Side-chain replacements in an antibody against an mRNA interferase

An arginine on a surface loop of our target, an mRNA interferase, sat where the heavy and light chains of an antibody Fv met, and it touched both. We followed single replacements across the interface around it. All the structures, and the direction of every change in binding, came from computation and were not checked by experiment.

The target sequence: MQIRRGDIYYADLSPVVGSEQGGVRPVLVIQNDVGNRHSPTVICAAITSRMNKAKLPTHVEIDAKRYRIVKDSVVLLEQIRTIDKQRLKDYVCRVDKELMRKVDEALCVSLMLHT

The starting antibody: VH: EVQLVESGGGLVQPGGSLRLSCAASGFEFSLKNMNWVRQAPGKGLEWVGEIFIFPPDVTTHYAESVKGRFTISRDDSKNSLYLQMNSLKTEDTAVYYCARDGTRSPSASPSEISGNPWGQGTTVTVSS VL: DIVMTQTPLSLSVTPGQPASISCKSSQSDDLDNGDTYLNWVLQKPGQSPQRLIYEVSNRSSGVPDRFSGSGSGTDFTLKISRVEAEDVGVYYCMQSFRGLTFGQGTKLEIK

Here is the predicted structure of the unmutated complex.
């Protein structure tokens, strides 16, 4: 199974502290595909369906009408983790180029990068 | 080895109820979407409904022909999928199959990825 | 609602000859990420369904390499390079994006 940038997987994110997302949760792979092929780890962003939190410029919405998910969700580009590939469980789906463009913009905001 | 085994079929009168079970093994059941499919005698395959998961969220969807009468549930501690059928009609007569969603996981075995996702079926006959 | 249309609905083939089955979807299965939720299922006489092809072109375990799937968008094809007696049965295309949608089935018989 080849892990690719833009994939959504379930991952075990425990243990966590405070406002971090924990438990077996969906994550978005944001690591480049050279790293995805060759590294024992992947870089990912947490996903949540809790839409009542204050919205940040680092949040990207995922539409349940378009993707195989139960309900509208948000990618949290302020909650980036490097995890071992062994934490990855099942593949859920792969997001399209348009959503990944928004993810790229949100990453630039989160990490104060200029393009 | 991936296995799905249906049970609980039988003969029932119109208006009656029946509960089907699907026992799963050889894969991580708690993370899989599951479907019920039926086949009336001499007919093609017909989707009945799904239980669709995206932790912590779960939902069910049904074909119009069974909506309101059939309920899909799961018990992850028993690796089991269920179909509760109420207000049965003669047109519900069919072989009922459970089917799992595809497996794509970095840790999945070849049998989980390429194995047959269909059970062997259980027969429901609704007749006076 | 998604409709899957198969042609032909019946196919009679001399052993050793090729066979081809077309499946057309009323909606595109071709996602921008490259995933396609198109499957082929065979039901042999008296048996439960078995998956032949998943994700358009991947053969399931134990499926001979004479079976191949292809297509994109709304148009998909199952090919059998040389039909054998054991290939008789009903072939279904199936979309699995949300819920399952089956074609009408194609009955393959030996001439």
């Amino acid at each position: 199974m080849q892990i690719r940038r833009g994939d959504i997987y379930y991952a075990d994110l425990s243990p966590v502290v405070g406002s971090e997302q924990g438990g077996v949760r969906p994550v978005l792979v944001i690591q480049n595909d050279v790293g995805n092929r060759h590294s024992p780890t992947v870089i990912c962003a947490a996903i949540t369906s809790r839409m009542n939190k204050a919205k940040l410029p680092t949040h990207v919405e995922i539409d349940a009408k378009r993707y195989r998910i139960v309900k509208d969700s948000v990618v949290l580009l302020e909650q980036i983790r490097t995890i071992d590939k062994q934490r990855l469980k099942d593949y859920v789906c792969r997001v399209d180029k348009e959503l990944m463009r928004k993810v790229d913009e949100a990453l630039c905001v989160s990490l104060m990068l200029h393009t | 080895e991936v296995q799905l085994v249906e049970s609980g079929g039988g003969l029932v009168q119109p208006g009656g109820s029946l509960r089907l079970s699907c026992a799963a093994s050889g894969f991580e059941f708690s993370l899989k979407n599951m479907n019920w499919v039926r086949q009336a005698p001499g007919k093609g395959l017909e989707w009945v409904g799904e239980i669709f998961i995206f932790p912590p969220d779960v939902t069910t969807h049904y074909a119009e022909s069974v909506k309101g009468r059939f309920t899909i549930s799961r018990d992850d501690s028993k690796n089991s999928l269920y179909l509760q059928m109420n207000s049965l009609k003669t047109e519900d007569t069919a072989v009922y199959y459970c089917a799992r969603d595809g497996t794509r996981s970095p840790s999945a075995s070849p049998s989980e990825i390429s194995g047959n996702p269909w059970g062997q079926g259980t027969t429901v006959t609704v007749s006076s | 609602d998604i409709v899957m249309t198969q042609t032909p609905l019946s196919l009679s083939v001399t052993p050793g000859q090729p066979a081809s089955i077309s499946c057309k979807s009323s909606q595109s299965d071709d996602l921008d990420n490259g995933d396609t939720y198109l499957n082929w299922v065979l039901q042999k006489p008296g048996q439960s369904p078995q998956r032949l092809i998943y994700e358009v072109s991947n053969r399931s375990s134990g499926v001979p390499d004479r079976f191949s799937g292809s297509g994109s968008g709304t148009d998909f094809t199952l090919k059998i390079s040389r039909v054998e007696a054991e290939d008789v049965g009903v072939y279904y295309c199936m979309q699995s994006f949300r819920g399952l949608t089956f074609g009408q089935g194609t009955k393959l018989e030996i001439k």

We numbered residues sequentially along each chain, without an antibody numbering scheme. Antibody residues were labelled heavy or light, and the rest belonged to the target.

That arginine was target Arg68. In the starting model it formed a salt bridge with heavy Asp101 and lay among the rings of heavy Phe52, light Tyr37 and light Phe97. Nearby, heavy CDR2 covered a largely nonpolar patch that included target Tyr10 and Val70, while heavy CDR1 and CDR3 met the target loop from Lys89 to Tyr91. Each mutant was compared with the parent sequence, meaning the best design up to that point.

1. Changing light Arg98 to Ile made predicted binding much weaker. From light CDR3, the arginine had hydrogen-bonded to the backbone of target Ala64, Tyr67 and Ile69. A guanidinium group suits a loop with exposed carbonyls, since it can donate hydrogen bonds in several directions. The isoleucine side chain can donate none, which probably explained the loss, although the mutant gave no reliable structure to inspect.

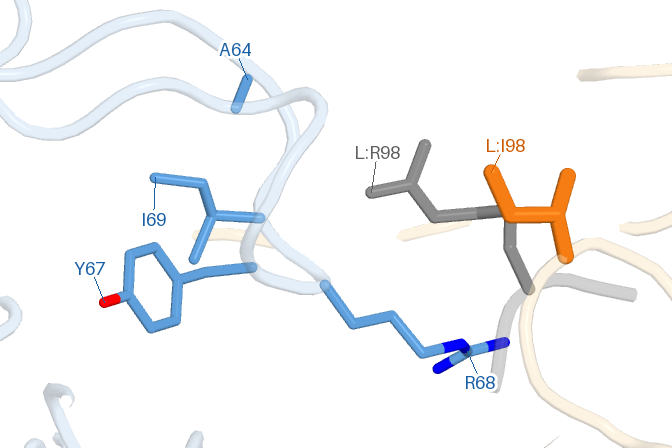
Light Arg98 to Ile, with the old side chain in gray, the new one in orange, and target Ala64, Tyr67, Arg68 and Ile69 in blue. Each close-up shows one of several predicted models, with close polar atoms joined by dashes; only those that persist from model to model count as bonds in the text.

2. Light Arg98 to Glu also gave far weaker predicted binding. Glutamate is polar and fairly long, but it accepts hydrogen bonds where arginine donates them. Its placement was uncertain, so we could only infer that a negative charge was a poor partner for the backbone oxygens of the target loop.

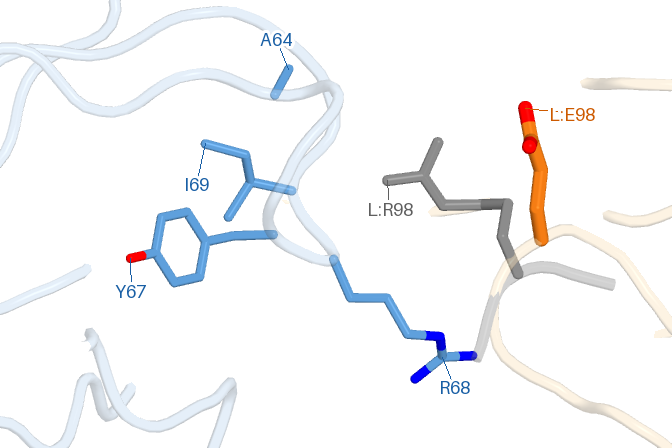
Light Arg98 to Glu, beside target Ala64, Tyr67, Arg68 and Ile69.

3. With heavy Pro106 to Gln, predicted binding was about the same. The proline, in heavy CDR3, had rested against target Ile3 and Tyr9. Glutamine kept the contact with Ile3, exchanged Tyr9 for Leu88, and made a main-chain hydrogen bond to the backbone of target Lys89. Unlike proline, it has a backbone NH to offer. Gains and losses apparently balanced, and the parent sequence kept its proline.

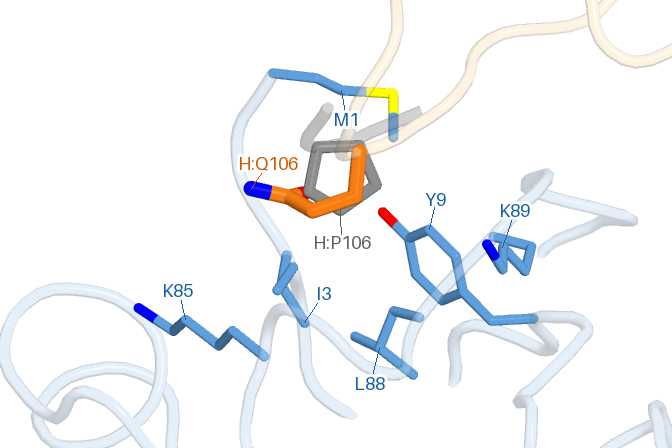
Heavy Pro106 to Gln, with target residues including Ile3, Tyr9, Leu88 and Lys89.

4. The replacement of light Tyr37 to Val was predicted to weaken binding. This tyrosine of light CDR1 had lain against target Arg68, and an aromatic ring offers a broad, favorable surface to an arginine. Valine is short and branched, and probably could not reach as far, but the model did not settle on a trustworthy arrangement.

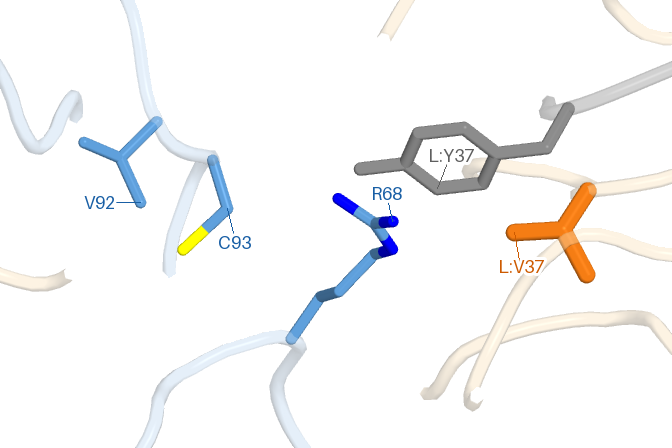
Light Tyr37 to Val, near target Arg68, Val92 and Cys93.

5. Heavy Pro55 to Tyr left predicted binding essentially unchanged. The proline, in heavy CDR2, had touched target Tyr10. The new residue touched both Tyr10 and Val24 and hydrogen-bonded to Tyr10 through its backbone. Meanwhile, heavy Ile53 lost its own backbone hydrogen bond to target Tyr10, and heavy Phe54 lost contact with that residue. The loop seemed to have redistributed its contacts for no net gain, and the replacement was not kept.

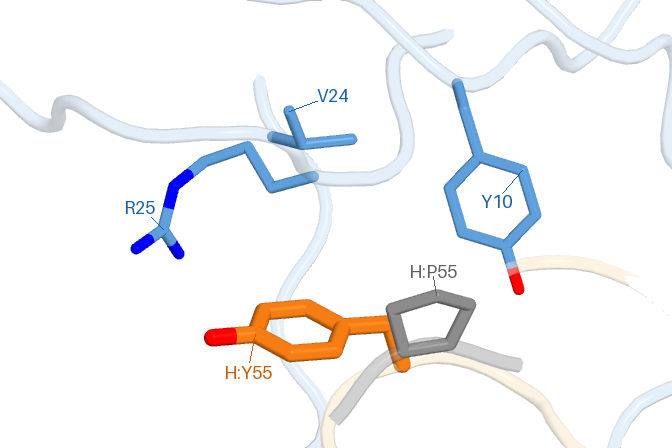
Heavy Pro55 to Tyr, shown with target Tyr10, Val24 and Arg25.

6. When we looked at heavy Lys32 to His, predicted binding was much weaker. The lysine had reached from heavy CDR1 to form a salt bridge with target Asp90. Histidine is shorter and mostly uncharged at neutral pH, so a lost ion pair was the likely cause. No dependable model of the mutant complex was available to show it.

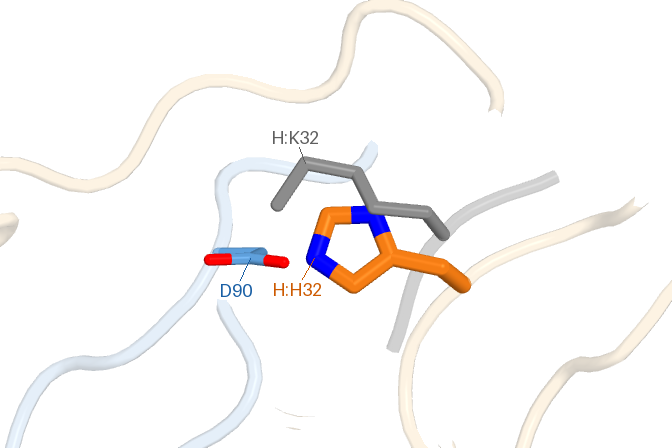
Heavy Lys32 to His, opposite target Asp90.

7. Light Tyr37 to Gly led to weaker predicted binding. Glycine removed the whole side chain that had flanked target Arg68, and it may also have loosened the loop. As with valine, the bound arrangement was unclear. Taken together, the two mutants suggested that the size or aromatic face of the tyrosine mattered here.

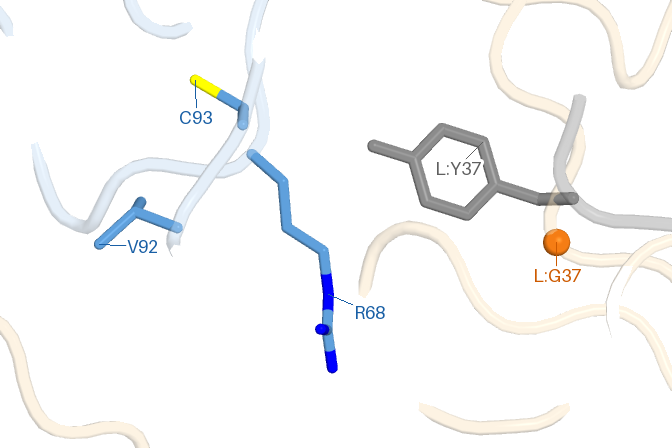
Light Tyr37 to Gly, with target Arg68, Val92 and Cys93.

8. For heavy Phe54 to Ile, the prediction was weaker binding. The phenylalanine, in heavy CDR2, had nestled among target Ile8, Tyr10, Pro26, Ile69, Val70 and Val92. Isoleucine is also hydrophobic, but it is smaller and branches close to the backbone. It could not be placed with confidence, and our inference was that nonpolar character alone did not make up for the reach and shape of the ring.

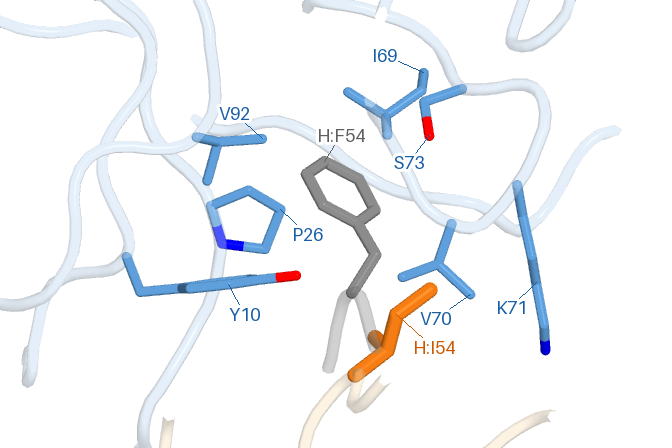
Heavy Phe54 to Ile, among target residues including Tyr10, Pro26, Ile69, Val70 and Val92.

9. Heavy Phe54 to Val likewise weakened predicted binding. This time the contacts could be read: of the patch that the ring had covered, valine reached only target Val70. Elsewhere, heavy Leu31 lost touch with target Asp90, and heavy Arg104 was no longer close to target Arg94. The result supported the idea that smaller side chains left the patch underfilled. The parent sequence was still the starting antibody.

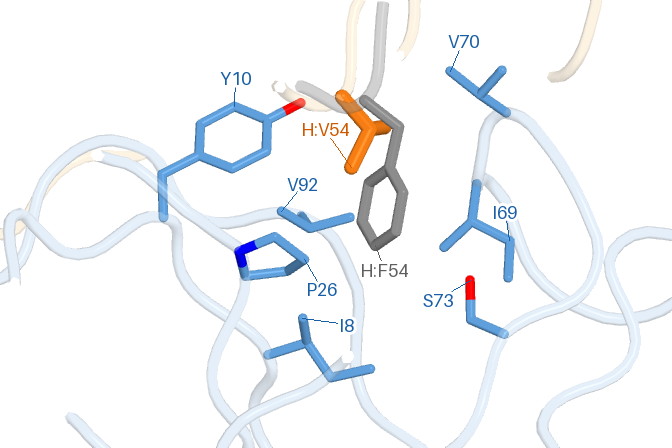
Heavy Phe54 to Val, with target residues including Ile8, Tyr10, Pro26, Val70 and Val92.

10. Heavy Gly102 to Ser made predicted binding stronger, and this mutant became the parent sequence. Neither residue at this position in heavy CDR3 made a lasting contact with the target, so direct contacts did not explain the gain. Serine allows fewer backbone conformations than glycine and may have steadied the loop. Heavy Leu31 lost its contact with target Asp90, and heavy Arg104 no longer lay near the like charge of target Arg94. Less repulsion might have helped, but the same shifts had accompanied weaker predicted binding in the previous mutant.

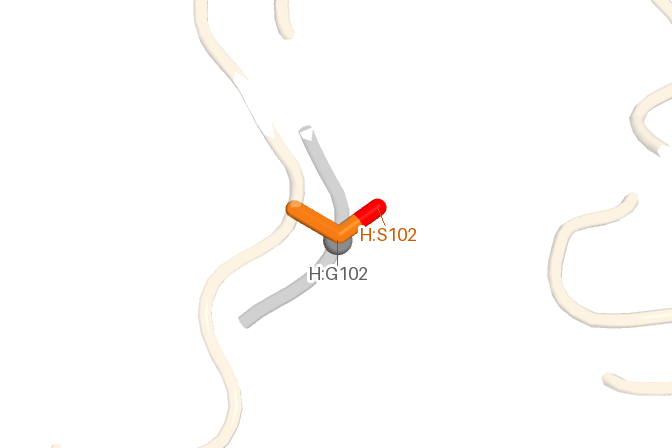
Heavy Gly102 to Ser, with no target residue near enough to be drawn.

11. On the new parent sequence, heavy Lys32 to Gln was predicted to bind far more weakly. Glutamine still reached target Asp90, but with a neutral hydrogen bond in place of the salt bridge. The backbone hydrogen bond between heavy Arg104 and target Tyr91 disappeared as well. Since neither histidine nor glutamine could stand in for lysine, the positive charge seemed to be what counted, and lysine stayed.

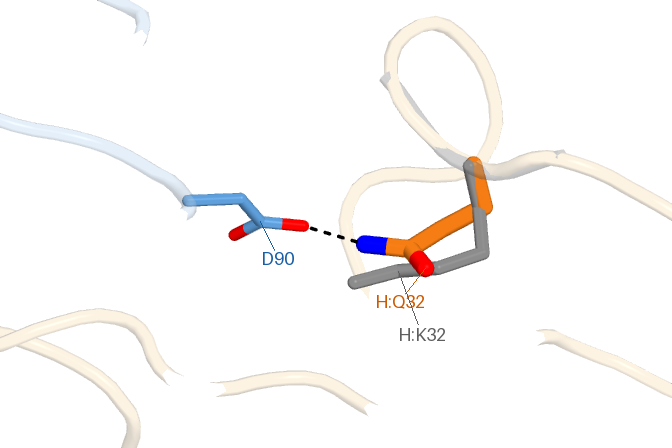
Heavy Lys32 to Gln, beside target Asp90.

12. Light Asn33 to Met made no appreciable difference to predicted binding. In the parent sequence, this asparagine of light CDR1 hydrogen-bonded to the backbone of target Arg94 and Val95 and lay against those residues and Asp96. Methionine only grazed Arg94. The contacts did not explain why so little changed, though exposed hydrogen bonds may be worth little when water can replace them. Methionine was not carried forward.

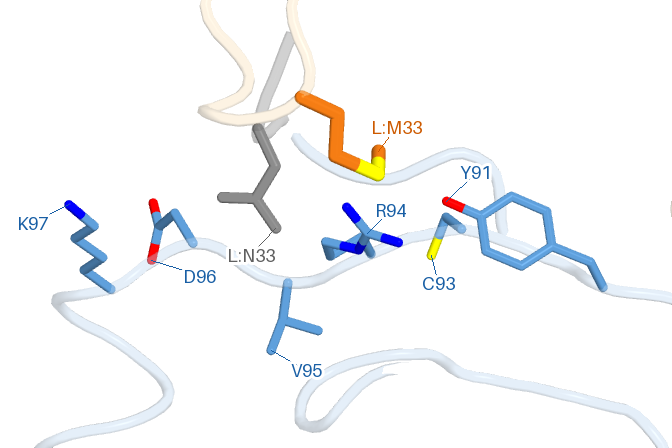
Light Asn33 to Met, near target residues including Arg94, Val95 and Asp96.

13. After the replacement of light Arg98 to Pro, computed binding was much weaker. The arginine in the parent sequence had hydrogen-bonded to the backbone of target Ala64 and Tyr67. Proline has no donor and restricts its own backbone, and the mutant yielded no convincing bound structure. Isoleucine, glutamate and proline differ widely, so their similar outcomes pointed to the missing arginine as the common cause.

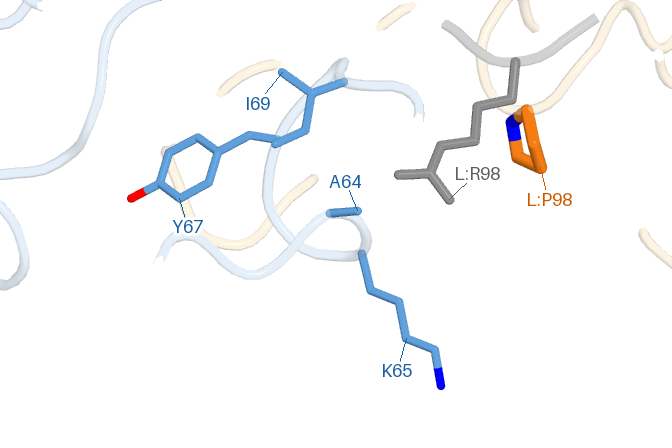
Light Arg98 to Pro, shown with target Ala64, Lys65, Tyr67 and Ile69.

14. With heavy Pro55 to Leu, predicted binding was much stronger, and leucine joined heavy Ser102 in the parent sequence. Where proline had touched only target Tyr10, leucine lay against Tyr10 and Val24 and made a backbone hydrogen bond to Tyr10. Heavy Glu28 gained a salt bridge with target Lys89, heavy Leu31 regained target Asp90, and heavy Phe54 lost contact with target Tyr10. Tyrosine had made the same local contacts without benefit, so those alone did not explain the result. The smaller, flexible leucine may have fitted better and let heavy CDR1 settle closer, but tyrosine had been tried without heavy Ser102, which made the comparison imperfect.

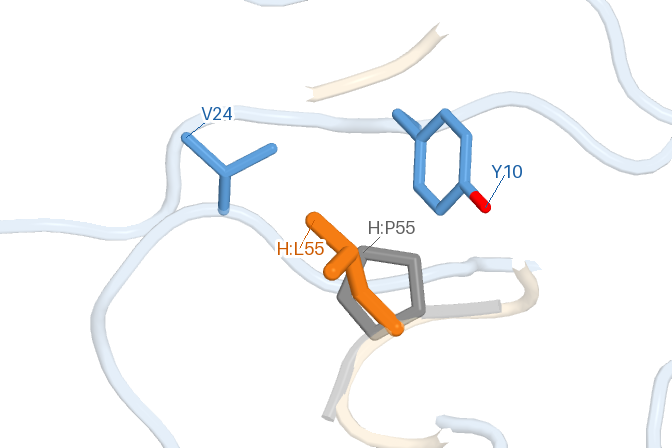
Heavy Pro55 to Leu, beside target Tyr10 and Val24.

15. Heavy Phe52 to Ile gave much weaker predicted binding. The ring, in heavy CDR2, had stretched across target Arg68, Ile69 and Val70. Isoleucine lost Arg68 and merely brushed the others, and a new contact between heavy Pro106 and target Leu88 evidently did not compensate. A broad aromatic face probably suited this mixture of arginine and aliphatic side chains, and the phenylalanine was retained.

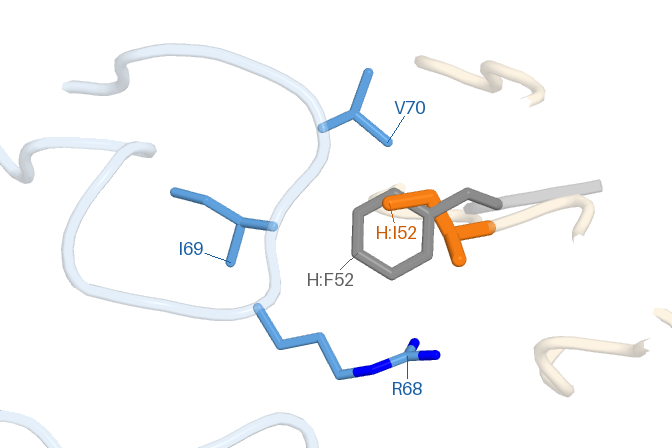
Heavy Phe52 to Ile, with target Arg68, Ile69 and Val70.

The best design overall carried heavy Gly102 to Ser and heavy Pro55 to Leu. Its predicted binding was much stronger than that of the starting antibody, and its interface was modelled with moderate confidence.

The final antibody: VH: EVQLVESGGGLVQPGGSLRLSCAASGFEFSLKNMNWVRQAPGKGLEWVGEIFIFLPDVTTHYAESVKGRFTISRDDSKNSLYLQMNSLKTEDTAVYYCARDSTRSPSASPSEISGNPWGQGTTVTVSS VL: DIVMTQTPLSLSVTPGQPASISCKSSQSDDLDNGDTYLNWVLQKPGQSPQRLIYEVSNRSSGVPDRFSGSGSGTDFTLKISRVEAEDVGVYYCMQSFRGLTFGQGTKLEIK

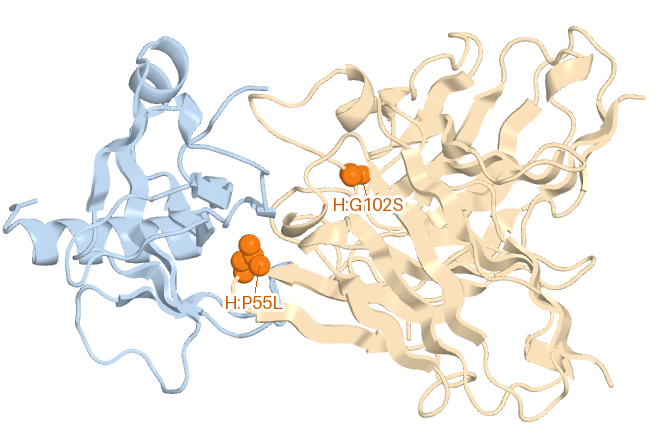
The whole final complex, with the target in pale blue, the antibody in pale orange, and the side chains that differ from the start as orange spheres.

So what did this target want from a binder? The predictions favored aromatic rings at heavy 52 and light 37, flanking target Arg68, and another at heavy 54 to fill the nonpolar patch. They favored arginine at light 98, donating hydrogen bonds to the target backbone at Ala64 and Tyr67, and a positively charged lysine at heavy 32, facing target Asp90. They also preferred leucine at heavy 55, against target Tyr10 and Val24, and serine over glycine at heavy 102, which had no steady partner on the target.

Heavy 106 and light 33 each tolerated the one replacement tried. The things to avoid, according to the predictions, were exchanging those aromatic rings for smaller side chains, removing the charge opposite target Asp90, and taking away the arginine that held the backbone of the target loop.